# Editing a minibinder against a DUF302 domain-containing protein

A leucine ends the target chain, placing a greasy side chain right beside an aspartate. The target is a DUF302 domain-containing protein from Pseudomonadota, and this tail and a nearby helix form the site for a 67-residue minibinder. All structures and binding effects described here are computed, not measured.

Target sequence: MRKIVRIRSPWLVLLACLPMLLPVSASHAEGMTIADTVYKLPLEEGVSTDDAVDSMLLRANALNFKLVARLPLSQELEAMGVPTKRIEIFQFCDARIAAQMIAENLDFSAYLPCRITLIEDQAGKPWLVTLDLNKVIQMADLPPALMEMATKVRDTMNEIMAAGASGDL

Starting binder: QPGLSKPERFAAELKIALGDPGMLTPEQLDRIYRRLERFLRLPAGRDPYARAGYEAVLEEVRAEAAR

Predicted structure:
Amino acid sequence: MRKIVRIRSPWLVLLACLPMLLPVSASHAEGMTIADTVYKLPLEEGVSTDDAVDSMLLRANALNFKLVARLPLSQELEAMGVPTKRIEIFQFCDARIAAQMIAENLDFSAYLPCRITLIEDQAGKPWLVTLDLNKVIQMADLPPALMEMATKVRDTMNEIMAAGASGDL
Amino acid sequence: QPGLSKPERFAAELKIALGDPGMLTPEQLDRIYRRLERFLRLPAGRDPYARAGYEAVLEEVRAEAAR
């Protein structure tokens, strides 16, 4: 009796495993583009960039999400005599949540405070742009208590984004 | 409905902001005022319930701007 099954098993098993392992490893690098890390909303029709800022800041204040910095980047270029489409960055912080996240892992200090960029594209179409917090939370492998806090920050940021983009009063 | 209407939510948010010194500049209040007036002229602003809510907010914005 012979081992018909025996003839091919060792080589086929090794060859089958190697290709599957290699593609899985490569998939980690393949999924990381800048676009994959970004969440953006266009401003709705008839919403000016100033109206979007007003609605965004009103909602953030009502949610007790402190505006800690406002960076008018395009105004700097205009002051230099360079005509520039609007670019303005808004940084928001919940200090209690930020302190707990940083105490767990100091690496989170590189991602805080959260930020929303108001920007006009080349065609003059206005956008709100932020980090995709769903992606960040998914990658961070947070303990359960920090997961709840991070989810709350995500929902707060999404609310501010939606209020700004719609001009919701 | 389990939540506040849009006018009620905005009135609450505006009251919080008006109570926070420096949160709203006179320029921001003026933009909010003009935007509400434009909304009230649109078909969506003709709904009697939504209209009454936003008219109350508009009156509050005018009172603050007059200071």

Each candidate is built on the best design so far and compared with it.

## Glu13 to Asp

Is it worth changing Glu13 to Asp in the binder's first helix? Probably, yes. A large gain in binding is predicted, and the edit is kept.

Glu13 lies against the target's Arg59 and Ala62, forming a salt bridge with the arginine. Aspartate, one carbon shorter, keeps all this and also meets target Leu58. Elsewhere, binder Arg9 and Phe10 gain packing, while Lys6 loses its salt bridge to target Asp168. The shorter acid may let the helix sit closer.

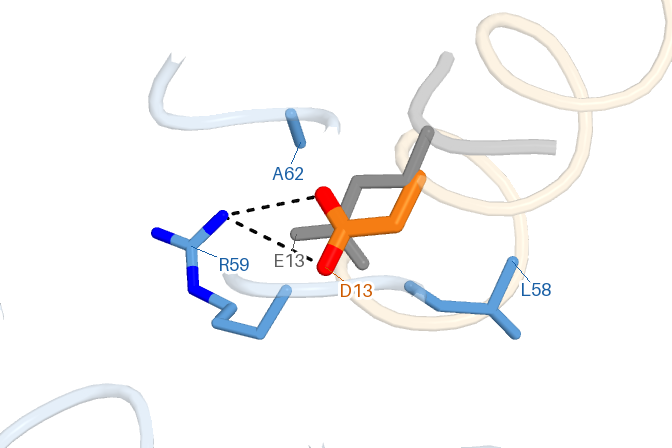
Glu13 to Asp, with the old side chain gray, the new one orange, and target Leu58, Arg59 and Ala62 blue. Throughout, dashed lines are the polar contacts of just the one model drawn; only those that persist from model to model count as bonds in the text.

## Pro21 to Gly

Does Pro21 to Gly leave binding increased, decreased or unchanged? Sharply decreased, by prediction, so proline stays.

This binder loop residue has no lasting contact with the target, yet the glycine candidate cannot be placed with confidence. Contacts do not explain that. Proline restricts the backbone while glycine frees it, so the loop may need its stiffness.

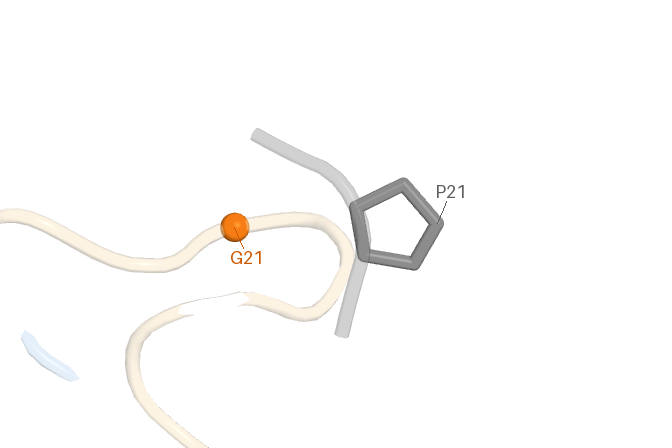
Pro21 to Gly, overlaid on the earlier pose, with no target residue near enough to draw.

## Tyr33 to Arg

Is Tyr33 to Arg better, worse or a tie? Better in predicted binding, and it becomes the best design so far.

Neither side chain makes steady contact with the target from this spot in the second helix. A salt bridge appears between binder Arg9 and target Glu159, but any link is indirect. Added positive charge may suit this acidic site.

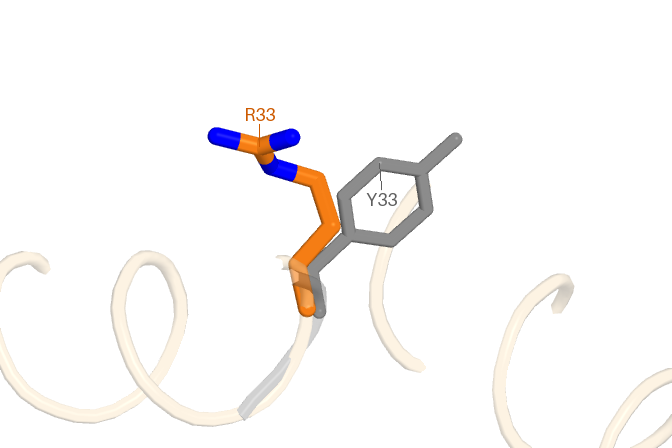
Tyr33 to Arg, with no target residue close enough to show.

## Pro7 to Gln and Met23 to Gln

Do Pro7 to Gln and Met23 to Gln impair binding? Yes, severely in the prediction, and both are dropped.

Binder Pro7, in the first helix, only grazes target Asp168, while Met23 in the loop rests against target Asn61. With two glutamines, no reliable binding arrangement emerges. Losing proline's rigidity or methionine's nonpolar surface could be responsible, and this pair cannot separate them.

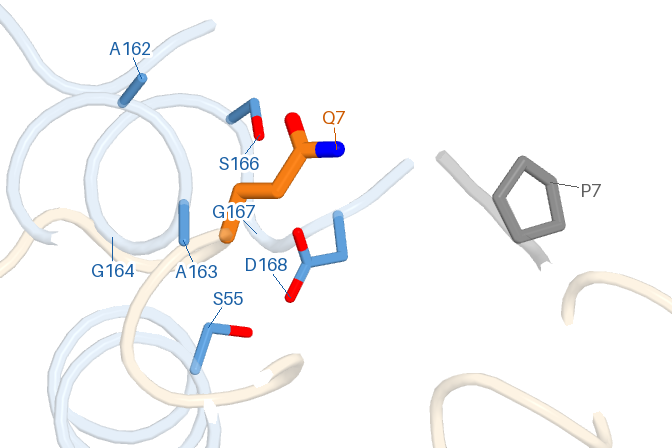
Pro7 to Gln, overlaid on the earlier pose near target Ser55, Ser166, Gly167 and Asp168.

## Met23 to Asn and Arg31 to Lys

True or false: Met23 to Asn with Arg31 to Lys makes a weaker binder? True, binding is predicted to fall, so neither is kept.

Asn23 loses methionine's contact with target Asn61. In the second helix, binder Arg31 leans on target Asp50 and pairs with Asp54, but lysine holds neither despite its matching charge. The binder also shifts position. Both replacements are shorter, so lost reach at either spot is a plausible cause.

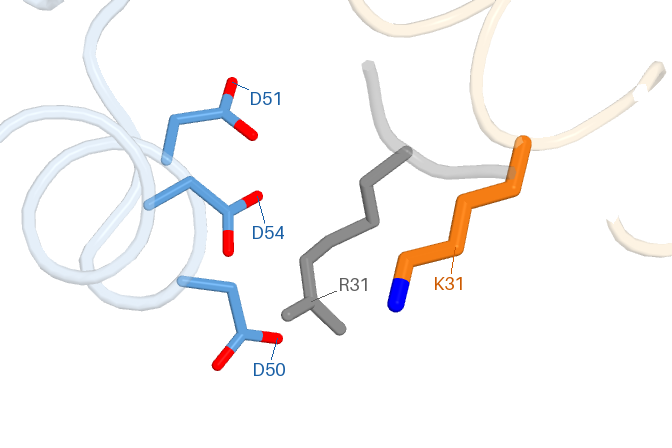
Arg31 to Lys beside target Asp50, Asp51 and Asp54.

## Pro7 to Tyr and Asp13 to Asn

Are Pro7 to Tyr and Asp13 to Asn worth making? Probably not. Binding is predicted to fall, and the pair is set aside.

Tyr7 finds no stable partner. Asn13 resembles aspartate in size but lacks its charge, and it keeps only target Ala62, losing Leu58 and the Arg59 salt bridge. That lost pairing is a likely contributor, though the tyrosine may also cost something.

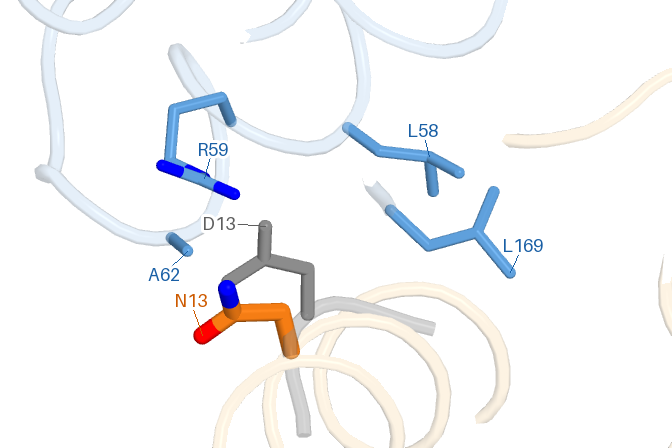
Asp13 to Asn with target Leu58, Arg59, Ala62 and Leu169.

## Arg9 to Lys and Met23 to Ala

With Arg9 to Lys and Met23 to Ala, does binding rise, fall or hold? It is predicted to fall steeply, so neither edit carries forward.

In the first helix, binder Arg9 lies against target Arg59 and bridges to Glu159. Lysine loses both contacts but remains near Arg59's like charge. Meanwhile, the small Ala23 hardly reaches target Asn61. Either loss could matter.

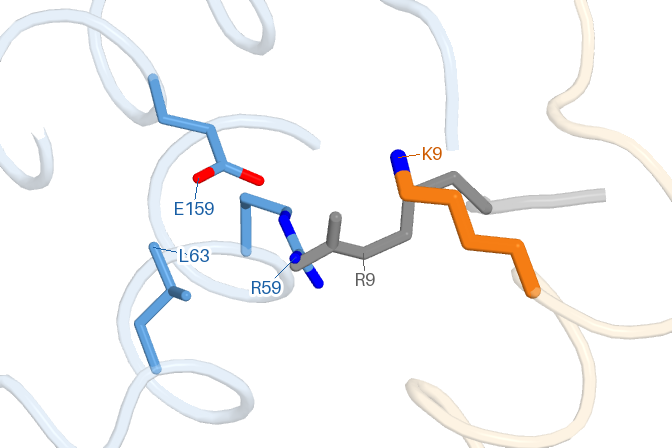
Arg9 to Lys near target Arg59, Leu63 and Glu159.

## Arg31 to His and Arg35 to His

Better, worse or a tie for Arg31 to His with Arg35 to His? Far worse in predicted binding, and both arginines stay.

Binder Arg35 forms a salt bridge with target Asp51 and hydrogen bonds to Ser55 and the backbones of Asp51 and Gly167. One turn away, binder Arg31 pairs with target Asp54. Histidine is shorter and mostly neutral, so it probably cannot sustain this network, and the candidate has no dependable placement.

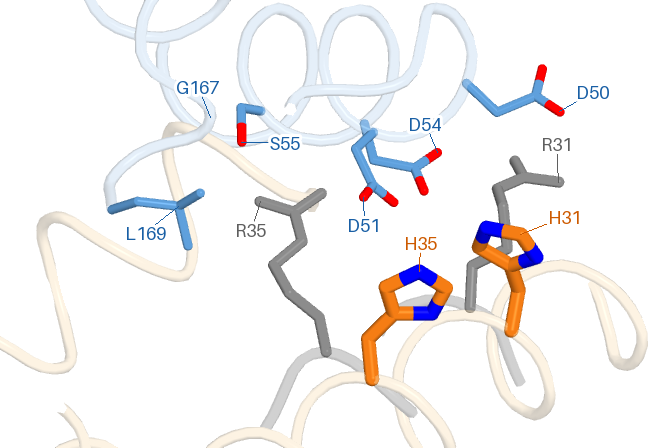
Arg31 to His and Arg35 to His, overlaid on the earlier pose near target Asp50, Asp51, Asp54, Ser55 and Gly167.

## Lys6 to Glu

Does Lys6 to Glu harm binding? Yes, a large loss is predicted, and the edit is discarded.

From the first helix, binder Lys6 lies along the target's tail at Ser166, Asp168 and Leu169. Glutamate loses these contacts, and salt bridges from binder Arg9 and Arg38 also disappear. The acidic tail probably repels the new negative charge.

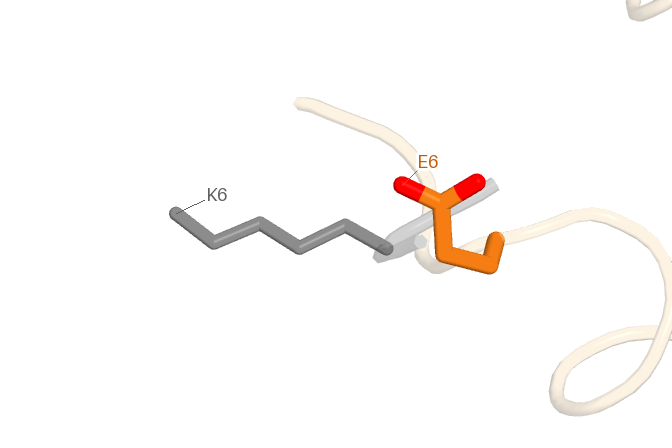
Lys6 to Glu, with the old binder overlaid on the new pose and no target residue near enough to draw.

## Gln28 to Tyr

Is it true that Gln28 to Tyr weakens the binder? True, and by a wide predicted margin, so glutamine remains.

Binder Gln28, in the second helix, hydrogen bonds to target Asp54. With tyrosine, the complex becomes uncertain. Tyrosine can donate a hydrogen bond too, but its bulky ring may not fit where the flexible amide does.

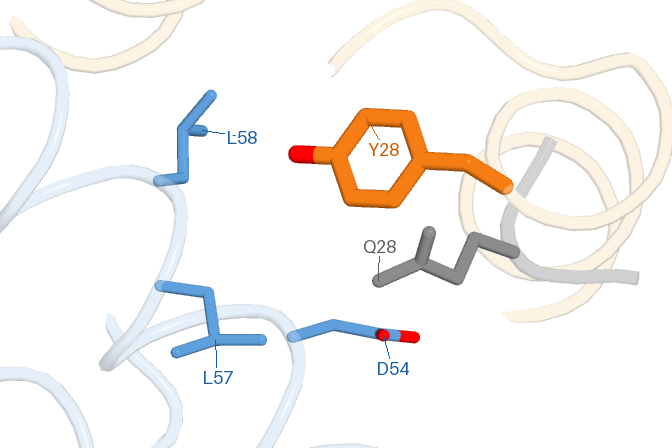
Gln28 to Tyr beside target Asp54, Leu57 and Leu58.

## Arg9 to Tyr

Is Arg9 to Tyr worthwhile? Not for binding, where little change is expected. Arginine stays.

Tyrosine gives up the packing with target Arg59 and the bridge to Glu159, but also removes a positive charge near Arg59. Binder Ala11 and Asp13 gain contacts with target Leu169, while binder Lys6 and Phe10 lose some of theirs. These changes may cancel out.

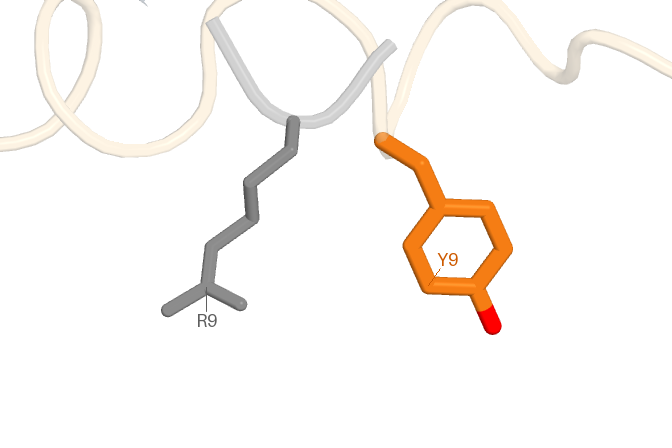
Arg9 to Tyr, with the old binder overlaid on the new pose and no target residue close enough to show.

## Lys6 to Pro and Leu14 to Val

Do Lys6 to Pro and Leu14 to Val increase binding, decrease it or leave it unchanged? An increase is predicted, making this the best design so far.

Binder Pro6 keeps contact with target Asp168 and Leu169, though not Ser166. Farther along the first helix, Val14 settles against target Leu58, which Leu14 only brushed, and binder Ile32 joins it. The compact valine may allow snugger hydrophobic packing, but this candidate alone cannot divide the credit.

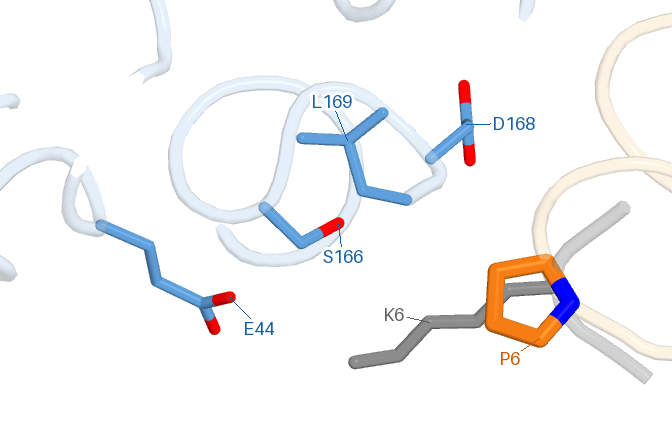
Lys6 to Pro near target Glu44, Ser166, Asp168 and Leu169.

## Pro6 to Lys

Is returning Pro6 to Lys better, worse or a tie? A predicted tie, so proline is retained.

Lysine regains target Ser166, and binder Arg38 picks up target Leu169, without a clear benefit. Since either residue serves at position 6, Val14 probably accounts for the previous gain.

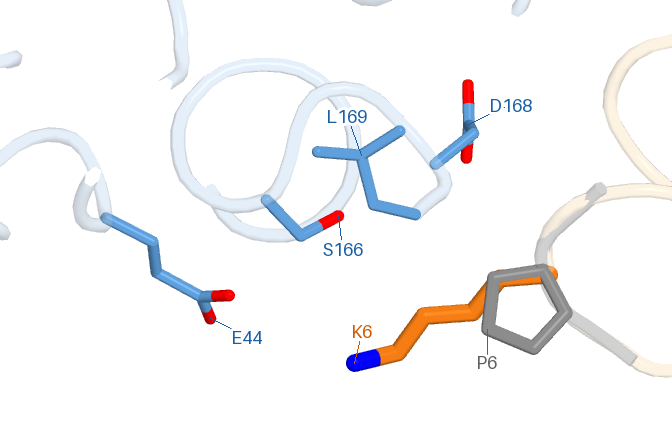
Pro6 to Lys near target Glu44, Ser166, Asp168 and Leu169.

## Phe10 to Met and Arg35 to Ser

Do Phe10 to Met and Arg35 to Ser impair binding? Yes, the computed loss is large, and neither is adopted.

Binder Phe10, in the first helix, presses against target Leu58 and Asp168, while binder Arg35 links the target's helix and tail. The edited binder finds no convincing position. Methionine lacks the broad ring and serine lacks arginine's reach and charge, so either could be responsible.

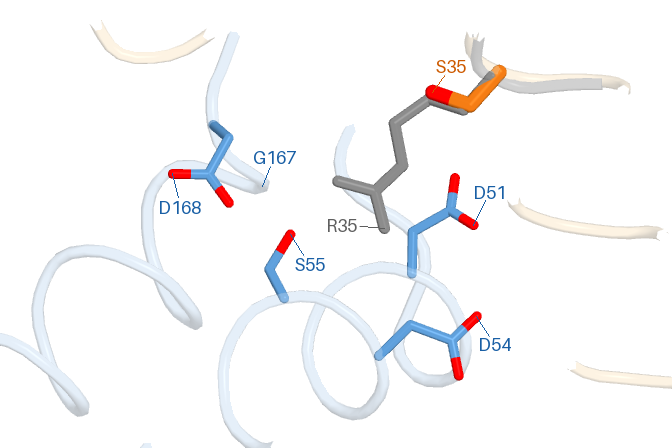
Arg35 to Ser, overlaid on the earlier pose near target Asp51, Asp54, Ser55, Gly167 and Asp168.

## Asp13 to Thr

True or false: Asp13 to Thr weakens binding? True, it is predicted to become far weaker. Aspartate stays.

Binder Asp13 touches target Leu58 and Ala62 and pairs with Arg59, whereas the threonine candidate yields no trustworthy complex. Threonine is neutral and less comfortable in helices. Together with the glutamate and asparagine results, this suggests that both short length and negative charge matter here.

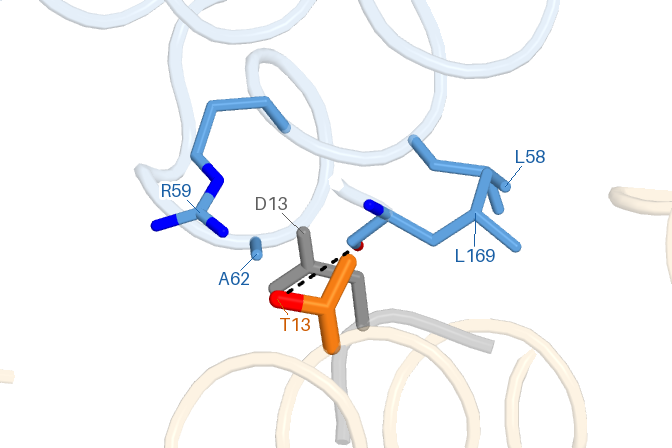
Asp13 to Thr with target Leu58, Arg59, Ala62 and Leu169.

## Arg62 to Tyr

Is Arg62 to Tyr worth making in the binder? Not for binding, which is expected to stay about the same. The edit is left out.

Neither residue engages the target from this spot in the third helix. Target Leu169 trades a contact with binder Pro6 for one with Phe39, apparently an even exchange.

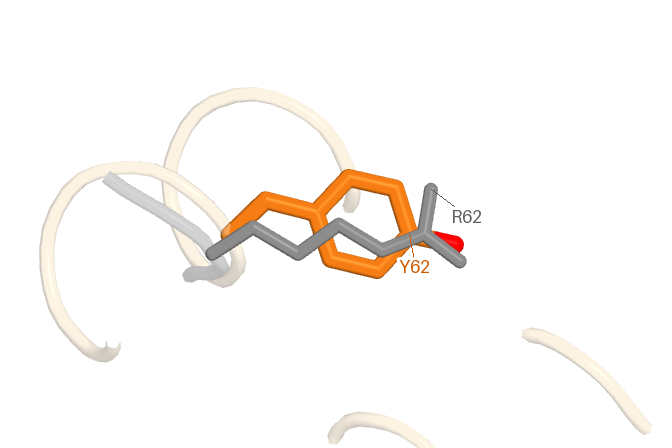
Arg62 to Tyr, with no target residue near enough to draw.

## What this target wants from a binder

The best design overall carries Lys6 to Pro, Glu13 to Asp, Leu14 to Val and Tyr33 to Arg. Its predicted binding is far better than the start's, and its interface is modelled with confidence.

Final sequence: QPGLSPPERFAADVKIALGDPGMLTPEQLDRIRRRLERFLRLPAGRDPYARAGYEAVLEEVRAEAAR

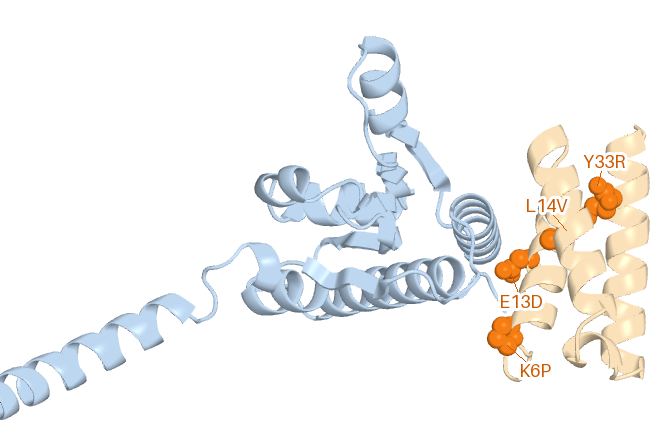
The final complex, with the target pale blue, the binder pale orange and side chains that differ from the start as orange spheres.

The predictions favor a hydrophobic cluster of binder Phe10, Val14 and Ile32 around target Leu58, flanked by complementary charges. On one side, a short acid at binder position 13 meets target Arg59. On the other, arginines at 31 and 35 reach target Asp54 and Asp51, although these arginines and Phe10 are only tested in paired edits.

They also favor Arg33, Gln28 and a binder loop that keeps Pro21 and probably Met23. Position 6 accepts proline or lysine, and positions 9 and 62 tolerate tyrosine. They argue against an acid at 6, a neutral residue at 13, glycine at 21, a bulky ring at 28 and shorter replacements for the arginines at 31 and 35.